# Swapping residues in a nanobody against a Streptomyces FHA domain

The target is an FHA domain-containing protein from Streptomyces.

Target sequence: MLLICSDPCLELSHGPGAPLTLGRHPDWAPDTAAVFADRPKVSRRHVSITVEPDGRAWAEEPPEGSHNGTFINGAKLMPGVRTPLRDDDQLRLGLRISITVRLYGPGTGAS

Starting nanobody, numbered sequentially: DVQLQASGGGSVQAGGSLRLSCVASQNIANARWAGWYRQVPGSQRERVALITRYVRAYAGSVEGRFTISRDNAKNSIYLQMNNLKPEDSAVYYCRAYWNGEYWGQGTQVTVSS

Co-folded model of the target and the binder:
């Protein structure tokens, strides 16, 4: 799975295994907290992304939810509810951080 | 004690390329994150690029021109800088975080028009 965002400019590659956590909390979101440190509208524990061995991907907010919301193609996630991610979905954190999801193609899950 | 050694700076004409290297004295794969920063005299250091296990992030001013990478076998991170501009002239520093942050010595990049 590949996540691409132009603001902040980031590229994220994640595969099956432990969840990828998006947020500002350095212990809860060790791989992204430094990326979002200057984005106070991103919650400390914003959203978690998992990839199954078969390539299915899911997004889930923690039970308390996010302060400014998580959106898939404009539809707000319900806190604590696993929601499927599909190829070319737009995952949005709050108002301004829009992330393109890539699940297949020559670069997906590779490298 | 952790040490970071940056190298690869130099002088180049606008439109040119350089590749910076930073070698760590401890396992870079265990760092929470690593990155490249730059500083023009009289200014604060600014983050240019960041790498984690899953994430690569860039300043907007270098998007599409710079690429951060990591080689865990060589305990190194790299910054490939393409299509260099005079405003990219700065001292470049690598930085990494394990349980505290560490800075490398700077390497000068000078881009002439």
């Amino acid at each position: 799975m590949l996540l691409i965002c132009s603001d902040p400019c980031l590229e994220l590659s994640h595969g099956p295994g432990a969840p990828l956590t998006l947020g500002r909390h350095p212990d809860w979101a060790p791989d992204t907290a430094a990326v979002f440190a200057d984005r106070p509208k991103v919650s400390r524990r914003h959203v978690s992304i998992t990839v199954e061995p078969d390539g299915r991907a899911w997004a889930e907010e923690p039970p308390e939810g996010s302060h400014n919301g998580t959106f898939i193609n404009g539809a707000k996630l319900m806190p604590g509810v696993r929601t499927p991610l599909r190829d070319d979905d737009q995952l949005r954190l709050g108002l301004r951080i829009s992330i393109t999801v890539r699940l297949y193609g020559p670069g997906t899950g590779a490298s | 004690d952790v040490q970071l050694q940056a190298s690869g700076g130099g002088s180049v004409q606008a439109g040119g390329s350089l590749r910076l290297s930073c070698v760590a004295s401890q396992n870079i794969a265990n760092a929470r994150w690593a990155g490249w920063y730059r500083q023009v005299p009289g200014s604060q250091r600014e983050r240019v690029a960041l790498i984690t296990r899953y994430v690569r992030a860039y300043a907007g001013s270098v998007e599409g021109r710079f690429t951060i990478s990591r080689d865990n076998a060589k305990n190194s991170i790299y910054l490939q800088m393409n299509n260099l501009k005079p405003e990219d002239s700065a001292v470049y520093y690598c930085r990494a975080y394990w349980n505290g942050e560490y800075w490398g010595q700077g390497t000068q990049v000078t881009v002439s028009s």

All structures and binding effects here are model predictions, and experiments might show something different.

## T52R

Does T52R, in the binder's CDR2 loop, strengthen binding to the target?

Result: No, predicted binding gets weaker. The swap replaces a small polar side chain with a long, positive one. Neither design docks convincingly, so no contact can explain the decline. The starting design stays.

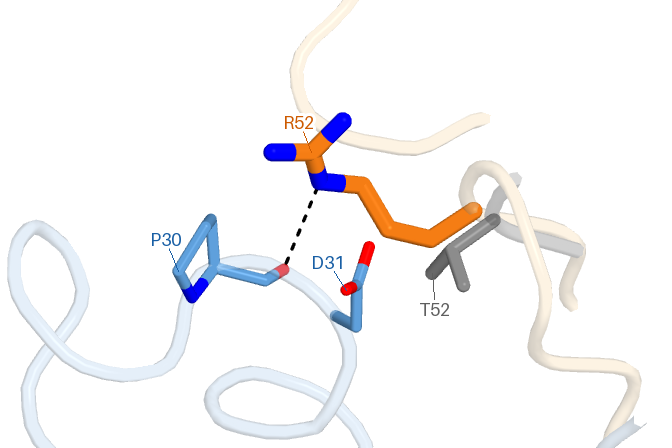
T52R near target P30 and D31, with the old side chain gray, the new one orange and target residues blue. These views use one predicted model apiece and draw its polar contacts as dashes; the text counts only contacts that most of the models share.

## A57V

Is the CDR2 mutant A57V a stronger binder than the best design so far, or a weaker one?

Result: A weaker one, as modelled. Valine adds branched, nonpolar bulk, but the nanobody still has no reliable placement, leaving the cause unclear. A57 is kept.

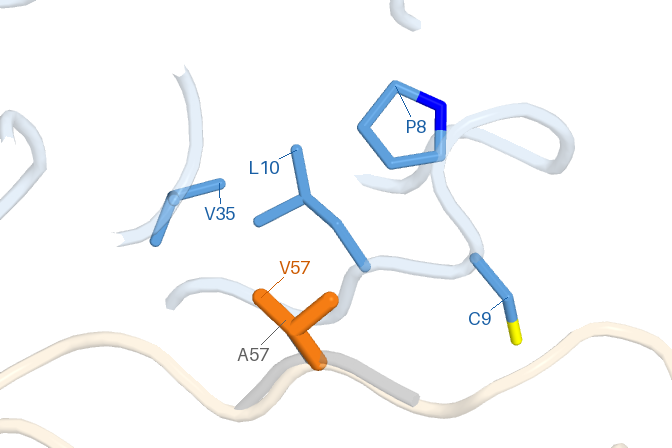
A57V near target P8, C9, L10 and V35.

## N99D

Does N99D, in CDR3, weaken or strengthen association with the target?

Result: It is predicted to do neither. Aspartate adds a negative charge with little change in shape, and the docking remains uncertain. The swap is dropped.

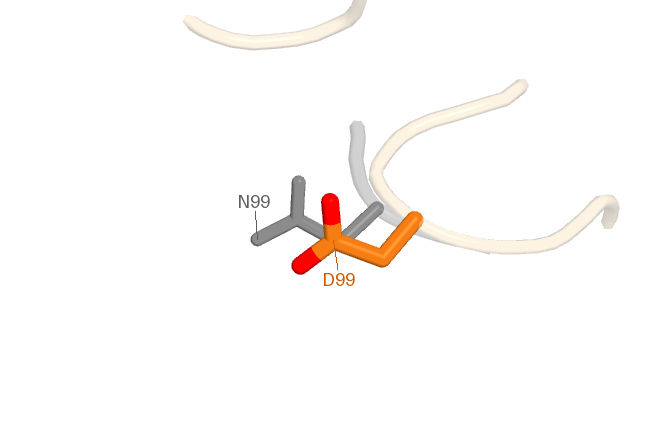
N99D, with no target residue close enough to draw.

## Y54R and A57E

Do Y54R and A57E, both in CDR2, strengthen binding?

Result: Yes, predicted binding strengthens, and both swaps carry forward. A well-defined complex now appears. Binder R54 lies against target L12, L20 and D31, forms a salt bridge with D31, and uses its backbone to hydrogen bond with D31 and the backbone of S13. Binder E57 rests on target L10 and V35.

Arginine plausibly suits this spot because its carbon stem can cover leucines while its charged tip meets an aspartate. The swaps arrive together, however, so neither can take the credit alone.

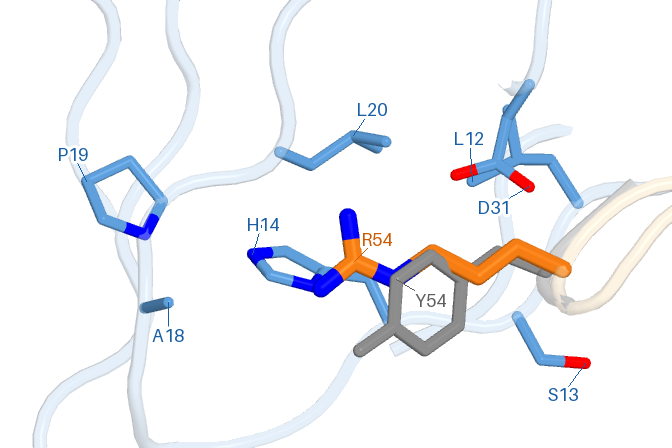
Y54R among target L12, S13, H14, L20 and D31.

## R56Y

Does R56Y, in CDR2, make a stronger or a weaker binder than the best design so far?

Result: A weaker one is predicted. Binder R56 makes a backbone hydrogen bond with target E11, whereas the tyrosine mutant has no dependable docking. Tyrosine could offer the same backbone atoms, so that bond alone does not explain the loss. A flexible, positive side chain may be more welcome beside the acidic E11. R56 stays.

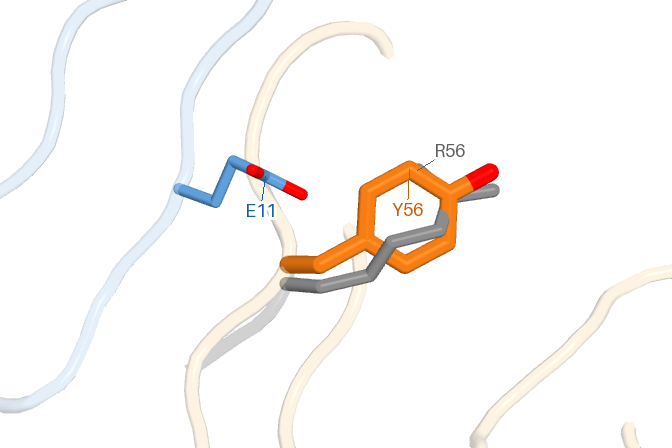
R56Y beside target E11.

## V55I and E57A

Do the CDR2 swaps V55I and E57A weaken or strengthen the association?

Result: They greatly weaken it in the prediction. Binder V55 sits against target L12 and D31, and E57 against L10 and V35. After the swaps, the complex is no longer well defined. Isoleucine may crowd the first site, alanine may leave the second uncovered, or both. Neither is kept.

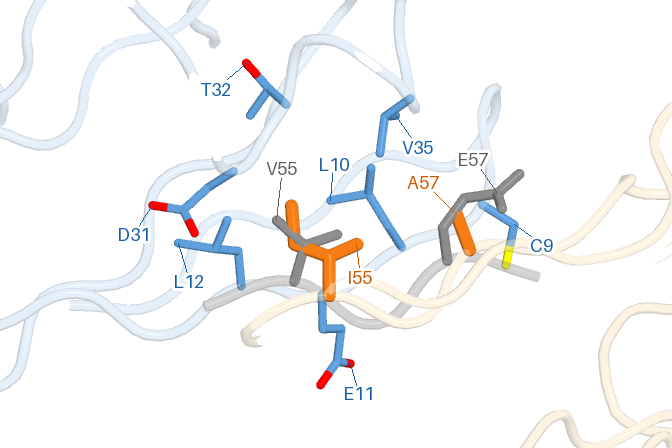
V55I and E57A near target L10, L12, D31 and V35.

## R54Q and E57Y

Does pairing R54Q with E57Y in CDR2 strengthen binding?

Result: No, computed binding gets weaker, and the mutant cannot be placed reliably. Neutral glutamine cannot reproduce R54's salt bridge with target D31, while tyrosine brings a large ring to where E57 meets L10 and V35. Either could be responsible, and both are discarded.

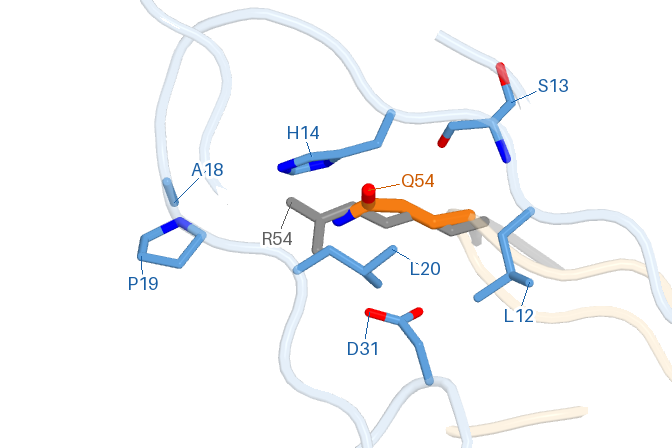
R54Q among target L12, S13, L20 and D31.

## R56K

Is the R56K mutant a stronger or a weaker binder than the best design so far?

Result: Neither; it is predicted to bind equivalently. Lysine keeps the backbone bond to target E11, although nearby binder R54 loses touch with L12. Compared with tyrosine, this suggests that a long, positive side chain suits position 56. With nothing gained, R56 remains.

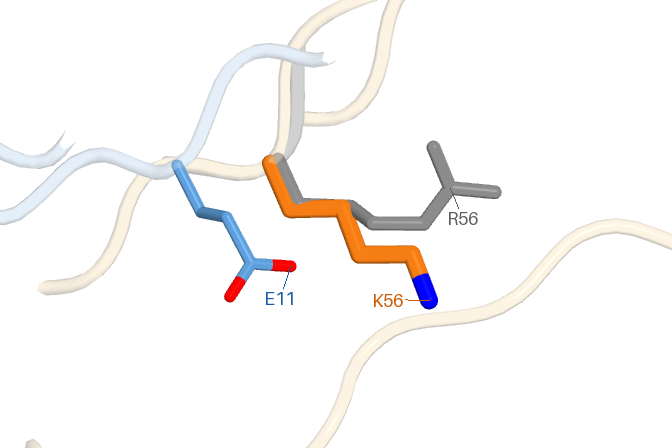
R56K beside target E11.

## R56K and Y58D

Does combining R56K with Y58D in CDR2 weaken or strengthen the association?

Result: It sharply weakens the predicted association. Binder Y58 rests against target C9 and hydrogen bonds to it, backbone to backbone, but the mutant has no clear binding arrangement. Since R56K alone is tolerated, Y58D is the likely cause, perhaps because a short, charged side chain is a poor neighbor for cysteine. The pair is dropped.

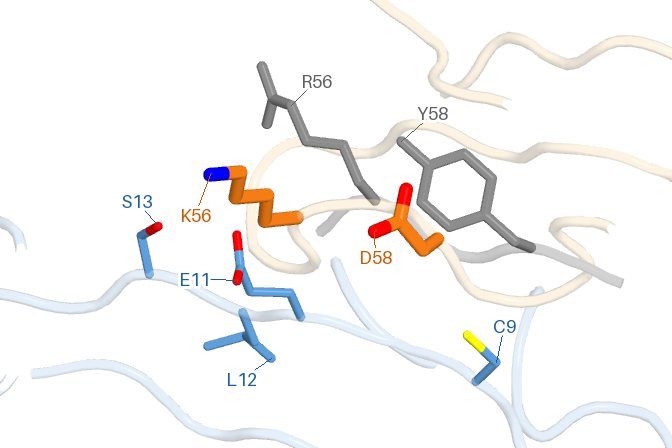
R56K and Y58D laid onto the earlier design's pose, near target C9, E11, L12 and S13.

## R32K and V55E

Do R32K in CDR1 and V55E in CDR2 strengthen binding?

Result: No, predicted binding gets much weaker, and the docking becomes uncertain. Binder R32 forms a salt bridge with target D27, which lysine might reach less well. V55E puts a negative charge where valine touches the nonpolar L12 and the acidic D31. That looks like the harsher change, but the two are not tested separately. Neither carries forward.

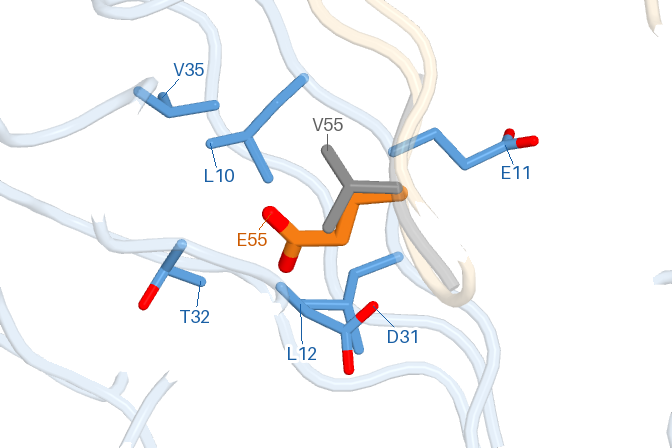
V55E laid onto the earlier design's pose, near target L10, L12, D31 and V35.

## Y97E

Which better describes the CDR3 mutant Y97E: stronger than the best design so far, or weaker?

Result: Stronger, by prediction, and E97 carries forward. An aromatic ring gives way to a negative charge, yet neither side chain makes lasting contact with the target. The contacts therefore do not explain the gain, which may be indirect.

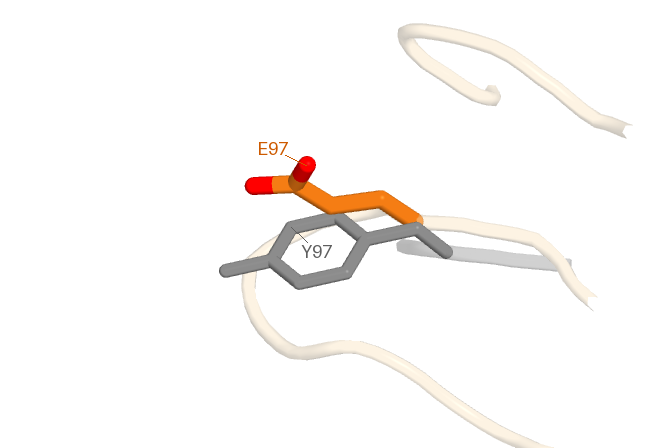
Y97E, with no target residue close enough to draw.

## R53L and V55A

Do R53L and V55A, both in CDR2, weaken or strengthen the association?

Result: They greatly strengthen it in the model, and both are adopted. Binder R53 only grazes target D31, whereas L53 hydrogen bonds to it through the backbone. A55 keeps valine's contacts with L12 and D31 despite being smaller. Binder E57 loses its contact with target L10.

Because the new bond uses the backbone, the smaller side chains may be letting the loop settle more closely around D31. How much each swap contributes is unknown.

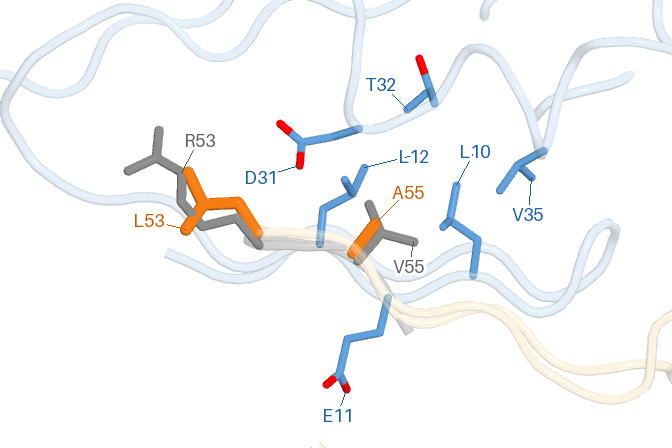
R53L and V55A near target L10, L12, D31 and V35.

## R56K alongside L53, A55 and E97

Does R56K strengthen binding in this updated design?

Result: No, predicted binding stays about the same. The backbone bond to target E11 again survives, so arginine and lysine appear interchangeable here in both settings. R56 is retained.

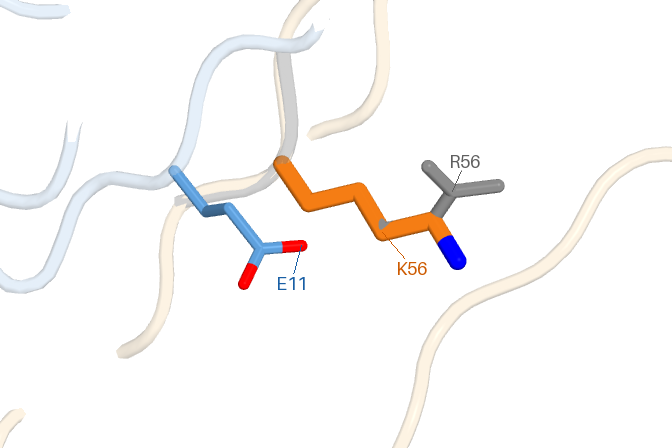
R56K next to target E11.

## R54H and R56E

Do R54H and R56E in CDR2 give a stronger or a weaker binder than the best design so far?

Result: A far weaker one, as computed, with no trustworthy docking. Histidine is shorter than arginine and mostly uncharged, making it a poor substitute in the salt bridge with target D31. Glutamate at 56 puts a negative charge beside target E11. Losing both positive charges plausibly hurts against this acidic surface, and the pair is set aside.

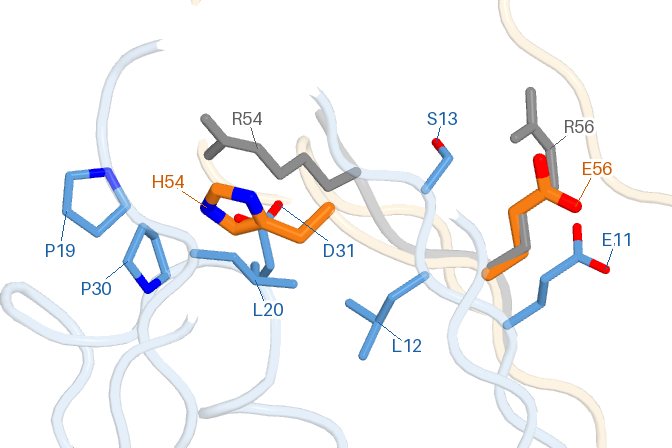
R54H and R56E laid onto the earlier design's pose, near target E11, S13, L20 and D31.

## Y58A

Does Y58A, in CDR2, weaken or strengthen the association?

Result: It is predicted to weaken it severely. Alanine keeps the backbone bond to target C9 but no longer packs against it. Binder framework residue E63 also loses contact with C9, and binder R54 loses its salt bridge with D31. Cutting the side chain to a methyl group seems to loosen the interface well beyond this position. Y58 stays.

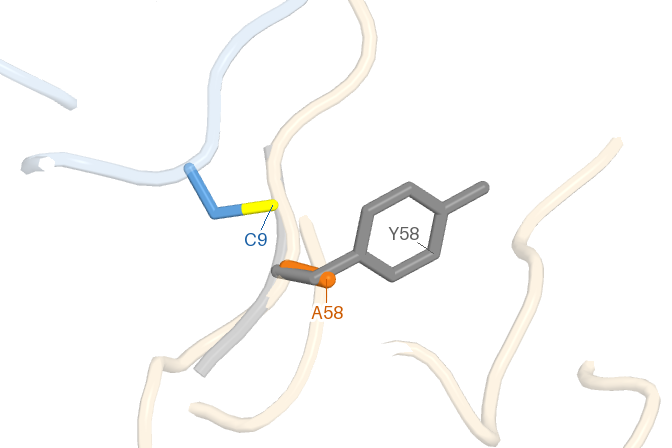
Y58A beside target C9.

## Y58V

Does Y58V, at the same position, strengthen binding?

Result: No, modelled binding stays about the same. Like alanine, valine keeps the backbone bond and gives up the packing on target C9, but the contacts of binder R54 and E63 survive. The ring's own contact thus looks dispensable. Tyrosine and valine both favor an extended strand more than alanine or aspartate do, which could explain all the results here. Y58 is kept.

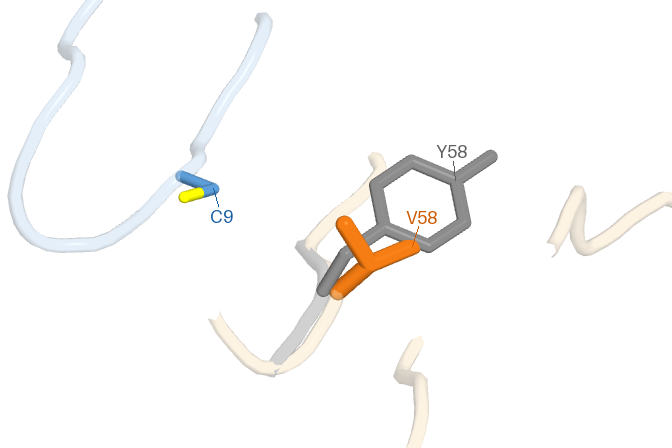
Y58V beside target C9.

## R54S and R56F

Is the CDR2 mutant with R54S and R56F stronger or weaker than the best design so far?

Result: Much weaker, according to the prediction. The backbone bonds to target S13, D31 and E11 persist, and serine adds a hydrogen bond to D31. However, position 54 loses its salt bridge and its packing on L20 and D31, and binder A55 also loses contact with D31. A new salt bridge between binder R47 and target D38 does not make up the difference. Backbone pairing alone appears insufficient, and both swaps are dropped.

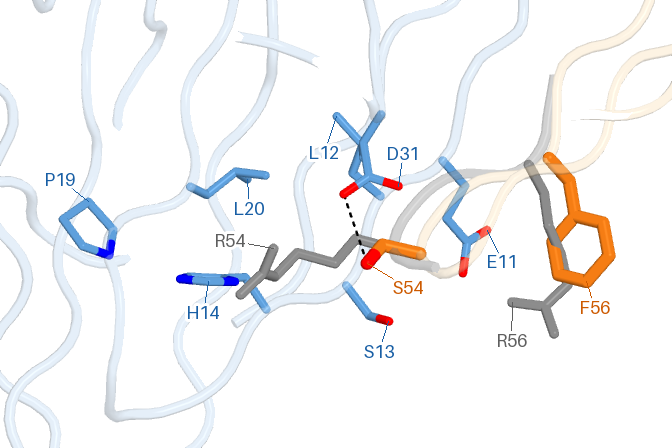
R54S and R56F near target E11, S13, L20 and D31.

## R32T and L50T

Do R32T in CDR1 and L50T in CDR2 weaken or strengthen the association?

Result: They markedly weaken the computed association. Short, neutral T32 loses the salt bridge with target D27 and finds no stable replacement. Binder L50 only brushes A34 and V35, and T50 brushes just V35. The lost bridge is the more obvious explanation, though leucine may also support the binder's own structure. Neither swap is kept.

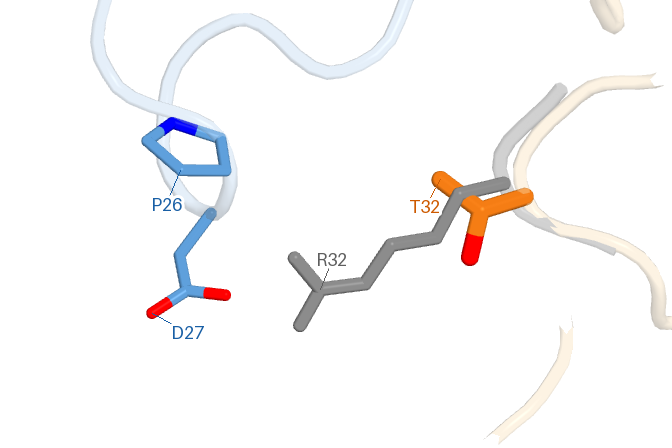
R32T near target P26 and D27.

## R54W and R56L

Do R54W and R56L in CDR2 strengthen binding?

Result: No, predicted binding gets far weaker. Both positions keep their backbone bonds, and tryptophan lies against target S13, H14 and D31. Yet the salt bridge with D31 and the contact with L20 disappear, as does binder L53's bond to D31. Nonpolar bulk seems unable to replace the two arginines, although their separate shares are unresolved. Both arginines stay.

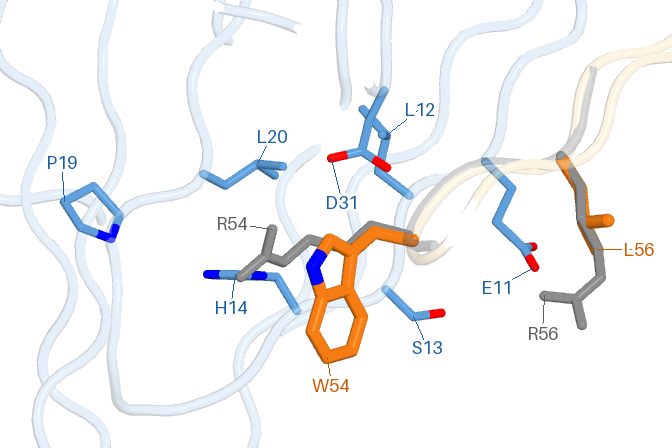
R54W and R56L near target E11, S13, H14, L20 and D31.

## The best design

The best design carries R53L, Y54R, V55A, A57E and Y97E. It is predicted to bind far better than the starting nanobody, with a confidently modelled interface.

Final sequence: DVQLQASGGGSVQAGGSLRLSCVASQNIANARWAGWYRQVPGSQRERVALITLRAREYAGSVEGRFTISRDNAKNSIYLQMNNLKPEDSAVYYCRAEWNGEYWGQGTQVTVSS

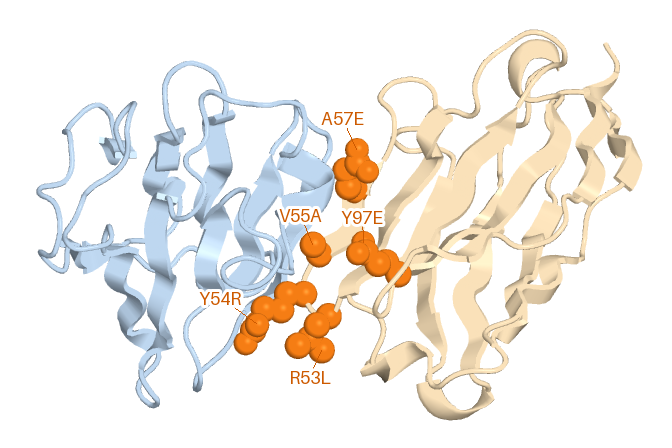
The final complex, with the target pale blue, the binder pale orange and side chains that differ from the start as orange spheres.

## What this target wants from a binder

The predictions favor a CDR2 that runs along the target strand and its adjoining loop, with the backbones of binder positions 54, 56 and 58 bonding to target S13, E11 and C9. Target D31 is the hub, engaged by binder T52, L53, R54 and A55. Around this core, binder R32 pairs with target D27, W33 rests on A34, E57 on V35 and E63 on C9.

The side chain evidence is clearest at 56, where arginine or lysine works, and at 58, where tyrosine or valine does. Paired swaps point less directly to arginine at 32 and 54 to meet the aspartates, a small nonpolar residue at 55, leucine at 53 and glutamate at 57. Glutamate at 97 helps without a steady target contact.

The predictions disfavor tyrosine at 56, alanine or aspartate at 58, and replacing both arginines at 54 and 56 with neutral or acidic residues. Larger or acidic side chains at 55 also look risky. Designs fare best when they keep both the backbone pairing and the positive charges facing this acidic surface.